Designing an antibody Fv against a Clostridium DUF1292 protein

A protein surface that mixes isoleucines and aromatic rings with acidic and basic side chains poses an awkward chemical problem: a binder has to cover the greasy parts without stranding polar groups away from water. The target here, a DUF1292 domain-containing protein from Clostridium, presented such a surface across its strands and adjoining loops.

Target sequence: MGDYKIIQIIPNTKEIYSEYISEENGDFTLPIVCFALVEYDDGSRKVIPMDIDVDGTVGPKGSDFIGITNYKIGKL

Starting antibody Fv: VH: EVQLQESGAELMKPGASVKISCKATGYTYEQNPIEWIKQRPGHSLEWIGEIDIDKGDAYYNEKVKGKVTFTADASSNTAYMQLSSLTSEDSAVYYCARYLSVSAYWGQGTTLTVSS VL: DIELTQSPATLSVTPGDSVSLSCRASQSSEFPVHWYQQKSHESPRLLIKYYSMRDSGIPSRFSGSGSGTDFTLSINSVETEDFGVYFCQQNSLDGWTFGGGTKLDIK

Here is the predicted structure of the unmutated complex.
């Protein structure tokens, strides 16, 4: 997906996480803090989960995303 | 090495109660819950629920409400499952399991037989 | 609630055959699908995690694939040690769901 703009934010009230696995960074999770209704350049719209990185950056699923999990998994 | 050791087999009468234990050993930084799974002979696996050993928070499959109670002892890293008002439908192997970042670990299973 | 339907219920094969086991979810989700092997009188063993990743020590003849609602475990050139029951599993907000299992039998 290309660039998008956020139309609406809905806070997440459930204990769910984005999970990431790569050879370089291992297995880790980031909290899902909200869901965003987004609109792409072609006018299409989608609801996407937004997680928060350790540096406080909030964004959509990044590279190496493997799925949503109910479990917080600590880093190595 | 991460290991889950369950208590031994139980032979019980209908109407009784039983408590099955699951002791987690081995070093890990992760504090993921202990999962409890039932398997009747010749049947699939059925998730009963989970308990966080450190917080004591328990979550149950709605199908088992009133049948099962989870407790835990954080100092011994042990989870417990109590089954009440036993019937023949409770005869099964009961597994505990724990998902960590590297793999899933399963206990050896506790066979419960309920017969008159 | 998500239901996982596995097919076939039983699959009879000769060692050396290649097989595919199907797992179908009642609806799509972002929760990963995992596969387990259970041999007679043993605890389940994790085979494939996160759709397609082999767990440590799992032979390369096992592979997983799929997305959306349709997932497949493939065993290339079945060996005698592979006979047993195979389960798919997926989490949801309501907990864990297992498929009904596929029994892999010797023909």

All structures and changes in binding described here came from computer prediction, and none was measured experimentally. Residues are numbered sequentially along each chain, without an antibody numbering scheme.

In the starting model, both antibody chains met at target Y71, while the light chain also lay along target I66 to N70 and reached target E19 and I21. Each variant was built on the current lead, initially this design, and compared with it.

The first variant was heavy E50Y + light L93P. Heavy E50 in CDR-H2 had hydrogen-bonded to target Y71, and light L93 in CDR-L3 had rested against target K14. The pair was predicted to impair binding and was dropped. No reliable pose emerged. A new ring may have crowded target Y71, or proline may have distorted CDR-L3, but the effects could not be separated.

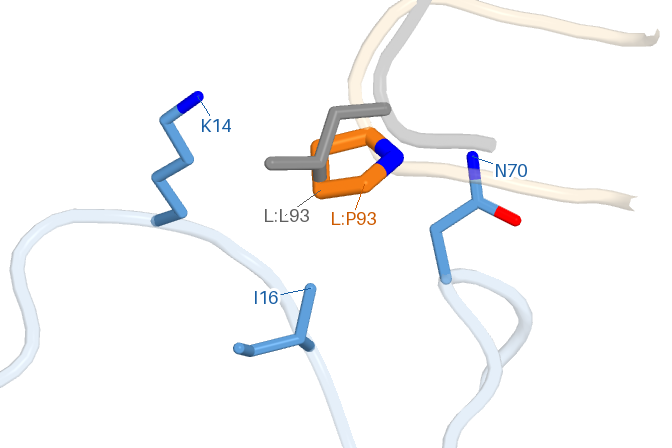
Light L93P near target K14, I16 and N70, with the old side chain in gray, the new one in orange and target residues in blue. Only one of the repeated predictions is pictured each time, with dashes for its possible hydrogen bonds; only those that persist from model to model count as bonds in the text.

Next came heavy S101N + light Y50F + light L93Y. Heavy S101 had touched target D27, and light L93 target K14. Light Y50 had hydrogen-bonded to target E19 while lying against target I21 and I66. Predicted affinity fell. The complex was too uncertain to interpret, and no single mutation could be blamed.

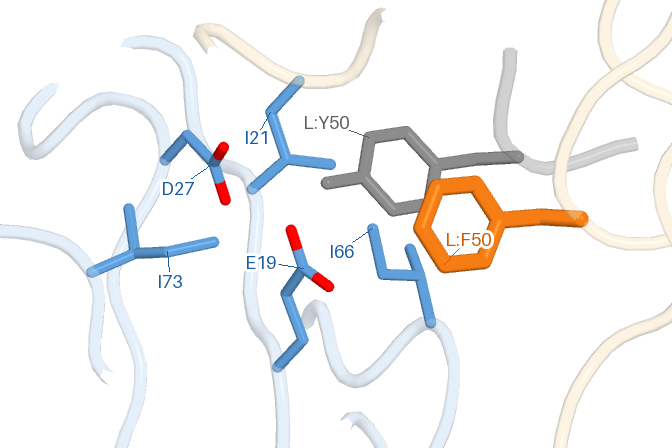
Light Y50F with target E19, I21, D27, I66 and I73.

Heavy N32F + heavy E35K + light Y51W changed a hydrogen-bond partner of target Y71, heavy E35, and two marginal residues: heavy N32 had grazed target K72 and I73, and light Y51 target I66. The combination was computed to be highly unfavorable. It gave no trustworthy pose, although reversing a charge beside target Y71 and enlarging two side chains offered plausible sources of strain.

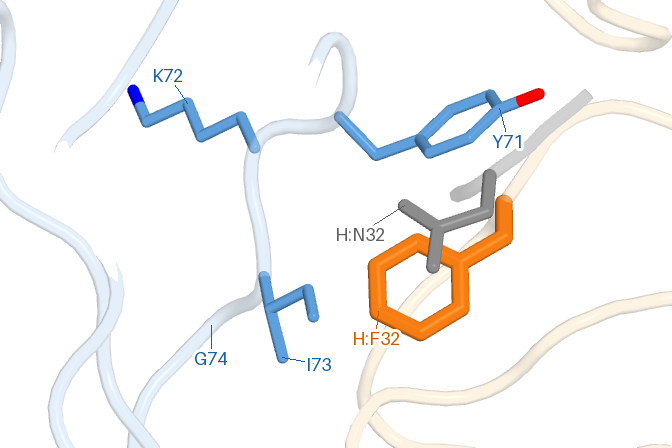
Heavy N32F beside target Y71 to G74, with the variant laid onto the earlier design's pose.

Light S92T added a methyl group to a residue whose backbone had hydrogen-bonded to target N70. The modelled interaction got weaker, and the new contacts could not be assigned. Threonine branches next to the main chain, so it may have disfavored the loop shape that presented this bond.

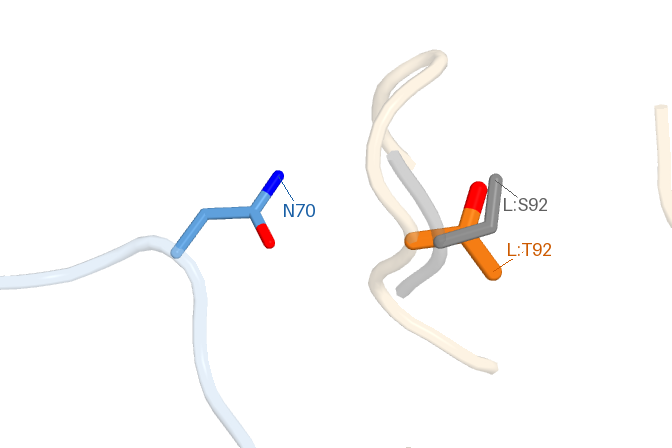
Light S92T beside target N70.

Heavy E30T altered a CDR-H1 residue with no consistent target contact. Predicted binding was essentially unchanged, and the starting design remained the current lead. Threonine found no steady partner either. Elsewhere, heavy N32 and Y99 settled against target Y71 and heavy V102 against target D27, while heavy E50 lost its hydrogen bond to target Y71.

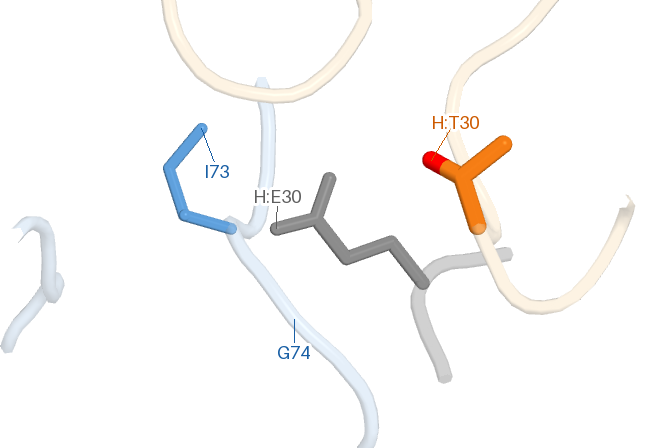
Heavy E30T near target I73 and G74.

In heavy Y99R + light N91E, the old CDR-H3 tyrosine had made no lasting contact, and the CDR-L3 asparagine had only brushed target N70 and Y71. The pair was predicted to improve binding and became the current lead. Heavy R99 formed a salt bridge with target E19 and lay against target Y71 and I73. Light E91 hydrogen-bonded to target T69 and N70, including the latter's backbone, and touched target Y71. Heavy Y29, E30 and N32 also gained contacts with target K75, I73 and Y71, respectively. Giving two underused positions polar partners probably helped, though their shares were unknown.

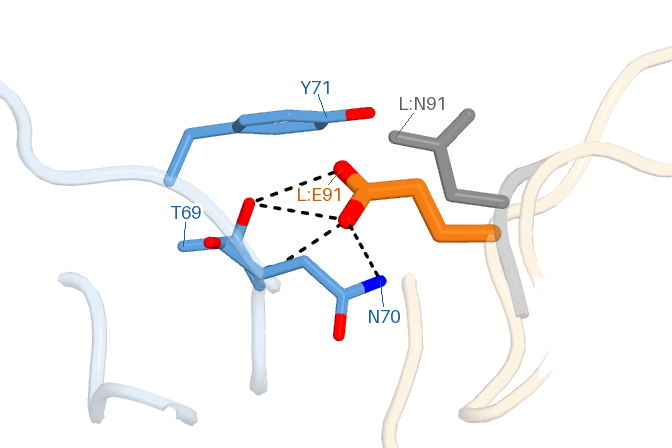
Light N91E with target T69, N70 and Y71.

Heavy Y29L replaced a ring that now lay against target G74 and K75. The mutation was predicted to be tolerated, without a gain, and was not kept. Leucine made no steady contact, and heavy E30, N32 and P33 lost packing. A new hydrogen bond from heavy N32 to target Y71 and a salt bridge from heavy K55 to target E15 may have compensated.

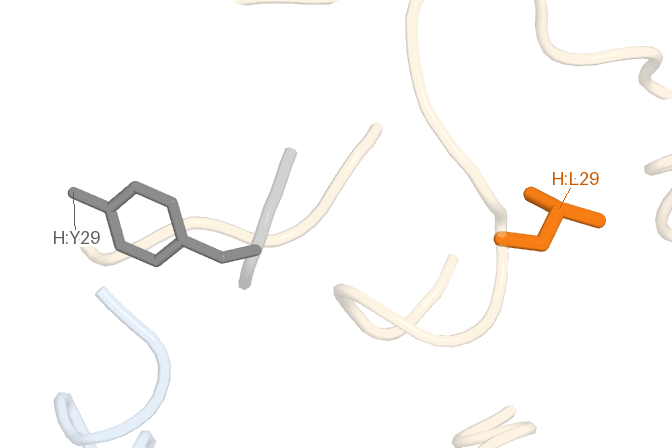
Heavy Y29L, with the old binder laid onto the new pose and no target residue close enough to draw.

Heavy E35I + light E30I + light Y50M made three side chains nonpolar. Heavy E35 had hydrogen-bonded to target Y71, and light Y50 to target E19. Light E30 had formed a salt bridge with target K61 and a main-chain hydrogen bond with target I68. Predicted affinity held about level, so the current lead stayed. Those polar bonds disappeared, but heavy I35 touched target Y71, light I30 target I68, and light M50 target E19, I66 and G67. Nonpolar contact, with some rearrangement nearby, apparently made up the difference.

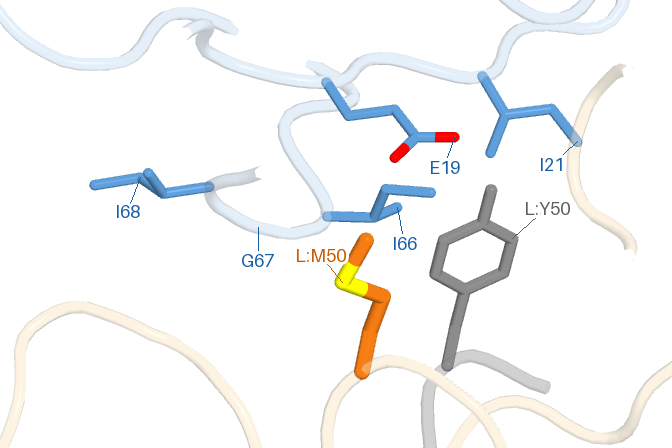
Light Y50M among target E19, I21, I66, G67 and I68.

Light Y50F, now alone, removed the hydroxyl that had bonded to target E19. It was computed to be neutral and was not carried forward. Phenylalanine still covered target E19, I21 and I66, suggesting that the hydrogen bond was dispensable. That cast suspicion on heavy S101N or light L93Y in the earlier combination, although the background had since changed.

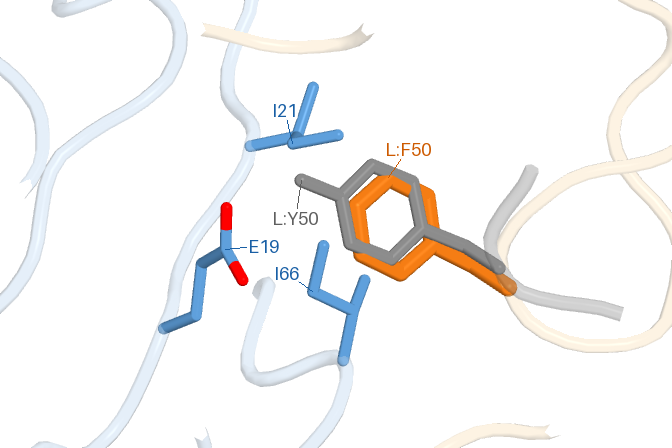
Light Y50F with target E19, I21 and I66.

Light Y50K put a positive charge in place of the same ring, against target E19, I21 and I66. This was predicted to be severely damaging, and no dependable pose remained. Lysine might have paired with the glutamate, but the tolerance of phenylalanine and methionine suggested that the neighboring isoleucines mattered more, making a charge costly to bury.

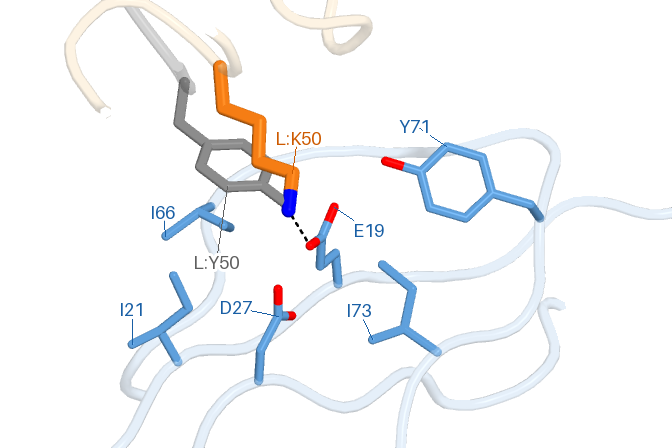
Light Y50K with target E19, I21, D27, I66, Y71 and I73.

Heavy R99K kept the charge of the arginine that had paired with target E19 and touched target Y71 and I73. Predicted affinity rose, and the variant became the current lead. Lysine retained only the packing against target Y71 in this model, so the contacts did not explain the gain. Its slimmer end group may simply have fitted more easily.

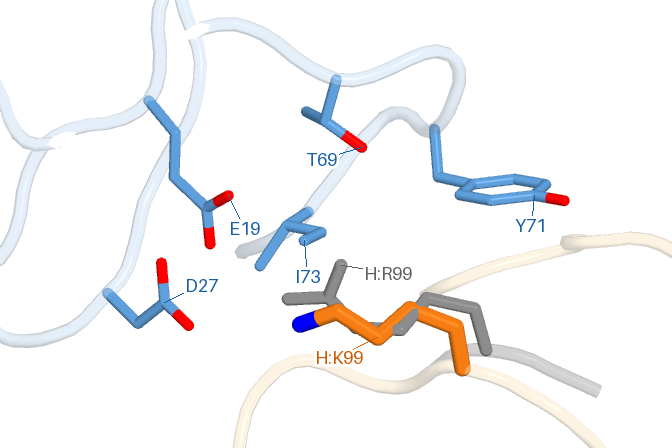
Heavy R99K with target E19, D27, T69, Y71 and I73.

Heavy Y29I exchanged the ring resting on target K75 for a branched aliphatic side chain. The modelled interaction got much weaker, with no reliable placement of the antibody. Loss of the ring seemed an insufficient reason, since leucine had been tolerated in the previous lead. Isoleucine's branching close to the backbone may have disturbed CDR-H1.

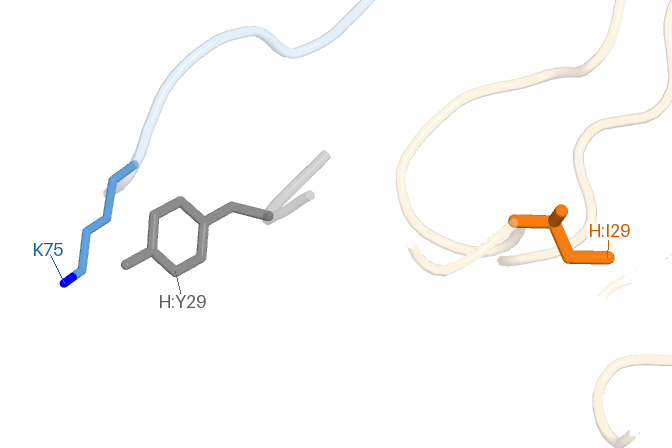
Heavy Y29I near target K75, with the variant laid onto the earlier design's pose.

Light E30W replaced the CDR-L1 glutamate that had paired with target K61 and lain along target I68. It was predicted to be advantageous and joined the current lead. Tryptophan gave up the salt bridge but spread over target K46, I48, P49, F65 and I68. It also hydrogen-bonded to the backbone of target V47 and preserved the main-chain bond with target I68. An indole probably suited this patch by combining a broad nonpolar face with a hydrogen-bond donor.

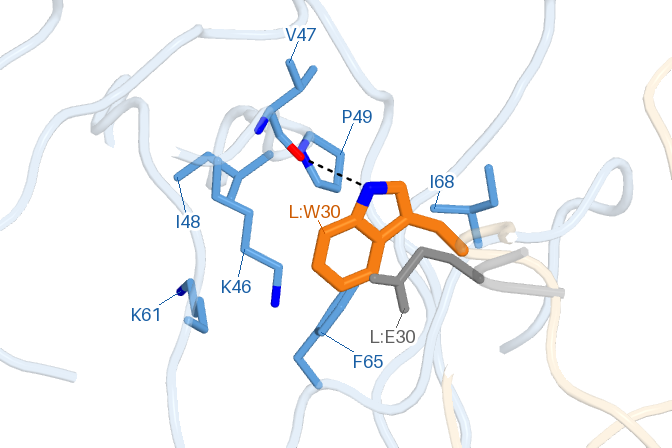
Light E30W with target K46 to P49, K61, F65 and I68.

Heavy E50G + heavy V102L + light F31W followed. Heavy E50 had hydrogen-bonded to target Y71, heavy V102 had touched target I21 and D27, and light F31 had covered target I68 to N70. The set was computed to be favorable and became the current lead. Glycine made no steady contact, heavy L102 kept valine's contacts, including a backbone hydrogen bond to target D27, and light W31 additionally reached target I16. Heavy S101 gained a hydrogen bond to target D27 and light W30 met target K61, while light Y50 and M53 left target I21. Wider nonpolar coverage may have helped, but none of the mutations was tested alone.

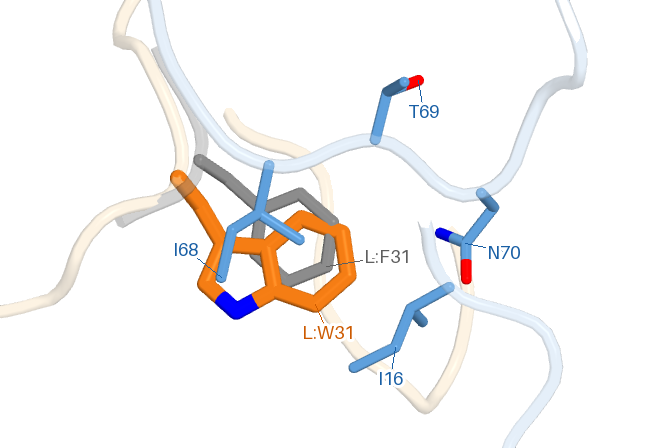
Light F31W with target I16, I68, T69 and N70.

Light G95L added a side chain at a CDR-L3 position with no persistent target contact. Predicted affinity fell sharply, and the mutation was discarded. No credible pose was available to explain it, but glycine may have allowed a tight turn or occupied a space too small for leucine.

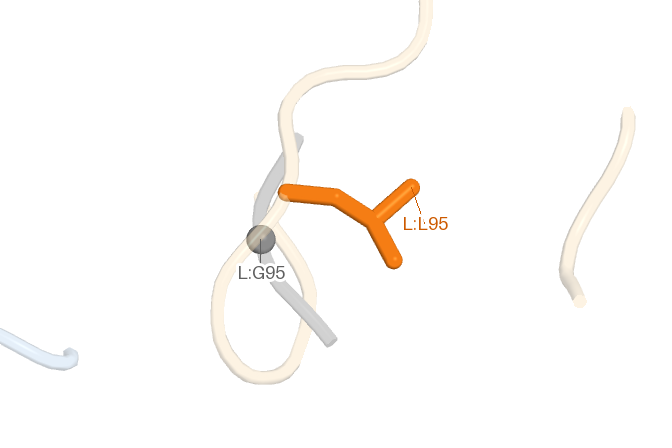
Light G95L, with no target residue near enough to draw.

Light G95R put a long, charged side chain at the same noncontacting position. It was predicted to impair binding greatly and likewise left the pose unresolved. Similar losses from such different side chains pointed to a structural need for glycine.

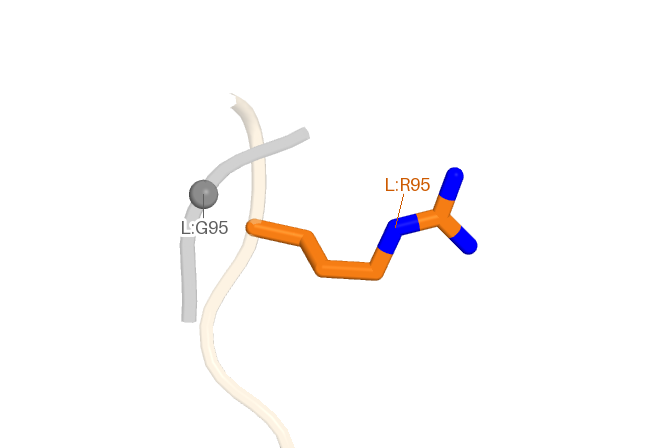
Light G95R, with no target residue within drawing range.

The best design overall carried heavy E50G + Y99K + V102L and light E30W + F31W + N91E. It was predicted to bind far better than the start, with a confidently modelled interface in which heavy K99 did form a salt bridge with target E19.

Final sequence: VH: EVQLQESGAELMKPGASVKISCKATGYTYEQNPIEWIKQRPGHSLEWIGGIDIDKGDAYYNEKVKGKVTFTADASSNTAYMQLSSLTSEDSAVYYCARKLSLSAYWGQGTTLTVSS VL: DIELTQSPATLSVTPGDSVSLSCRASQSSWWPVHWYQQKSHESPRLLIKYYSMRDSGIPSRFSGSGSGTDFTLSINSVETEDFGVYFCQQESLDGWTFGGGTKLDIK

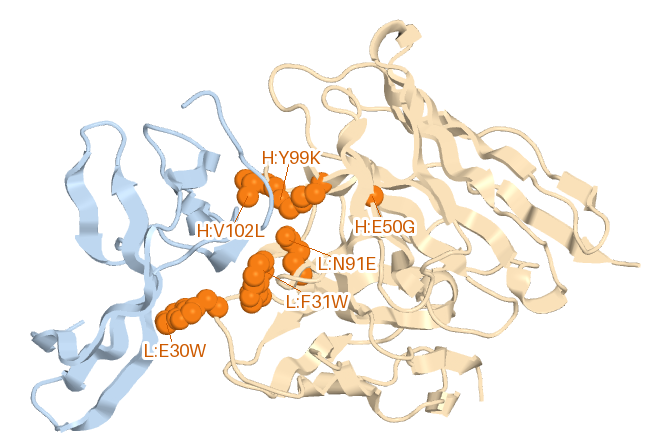
The whole final complex, with the target in pale blue, the binder in pale orange and side chains that differ from the start as orange spheres.

Taken together, the predictions favored a binder that followed target I68 to N70 and enclosed target Y71, using heavy N32, P33, E35 and K99 and light E91 and W96 around that ring. Lysine was preferred to arginine at heavy 99, near target E19. Light 30 favored tryptophan over the patch around target I48, P49 and F65. Glutamate at light 91 for target T69 and N70, tryptophan at light 31 for target I16, and leucine at heavy 102 for target I21 and D27 also fitted, though each was supported only in combination. Light 50 suited an uncharged aromatic or nonpolar side chain, and its hydrogen bond, like that of heavy E50, appeared expendable. The predictions argued against lysine at light 50, against the beta-branched isoleucine at heavy 29 and threonine at light 92, and against bulky replacements for light G95, even though that glycine had no steady contact with the target.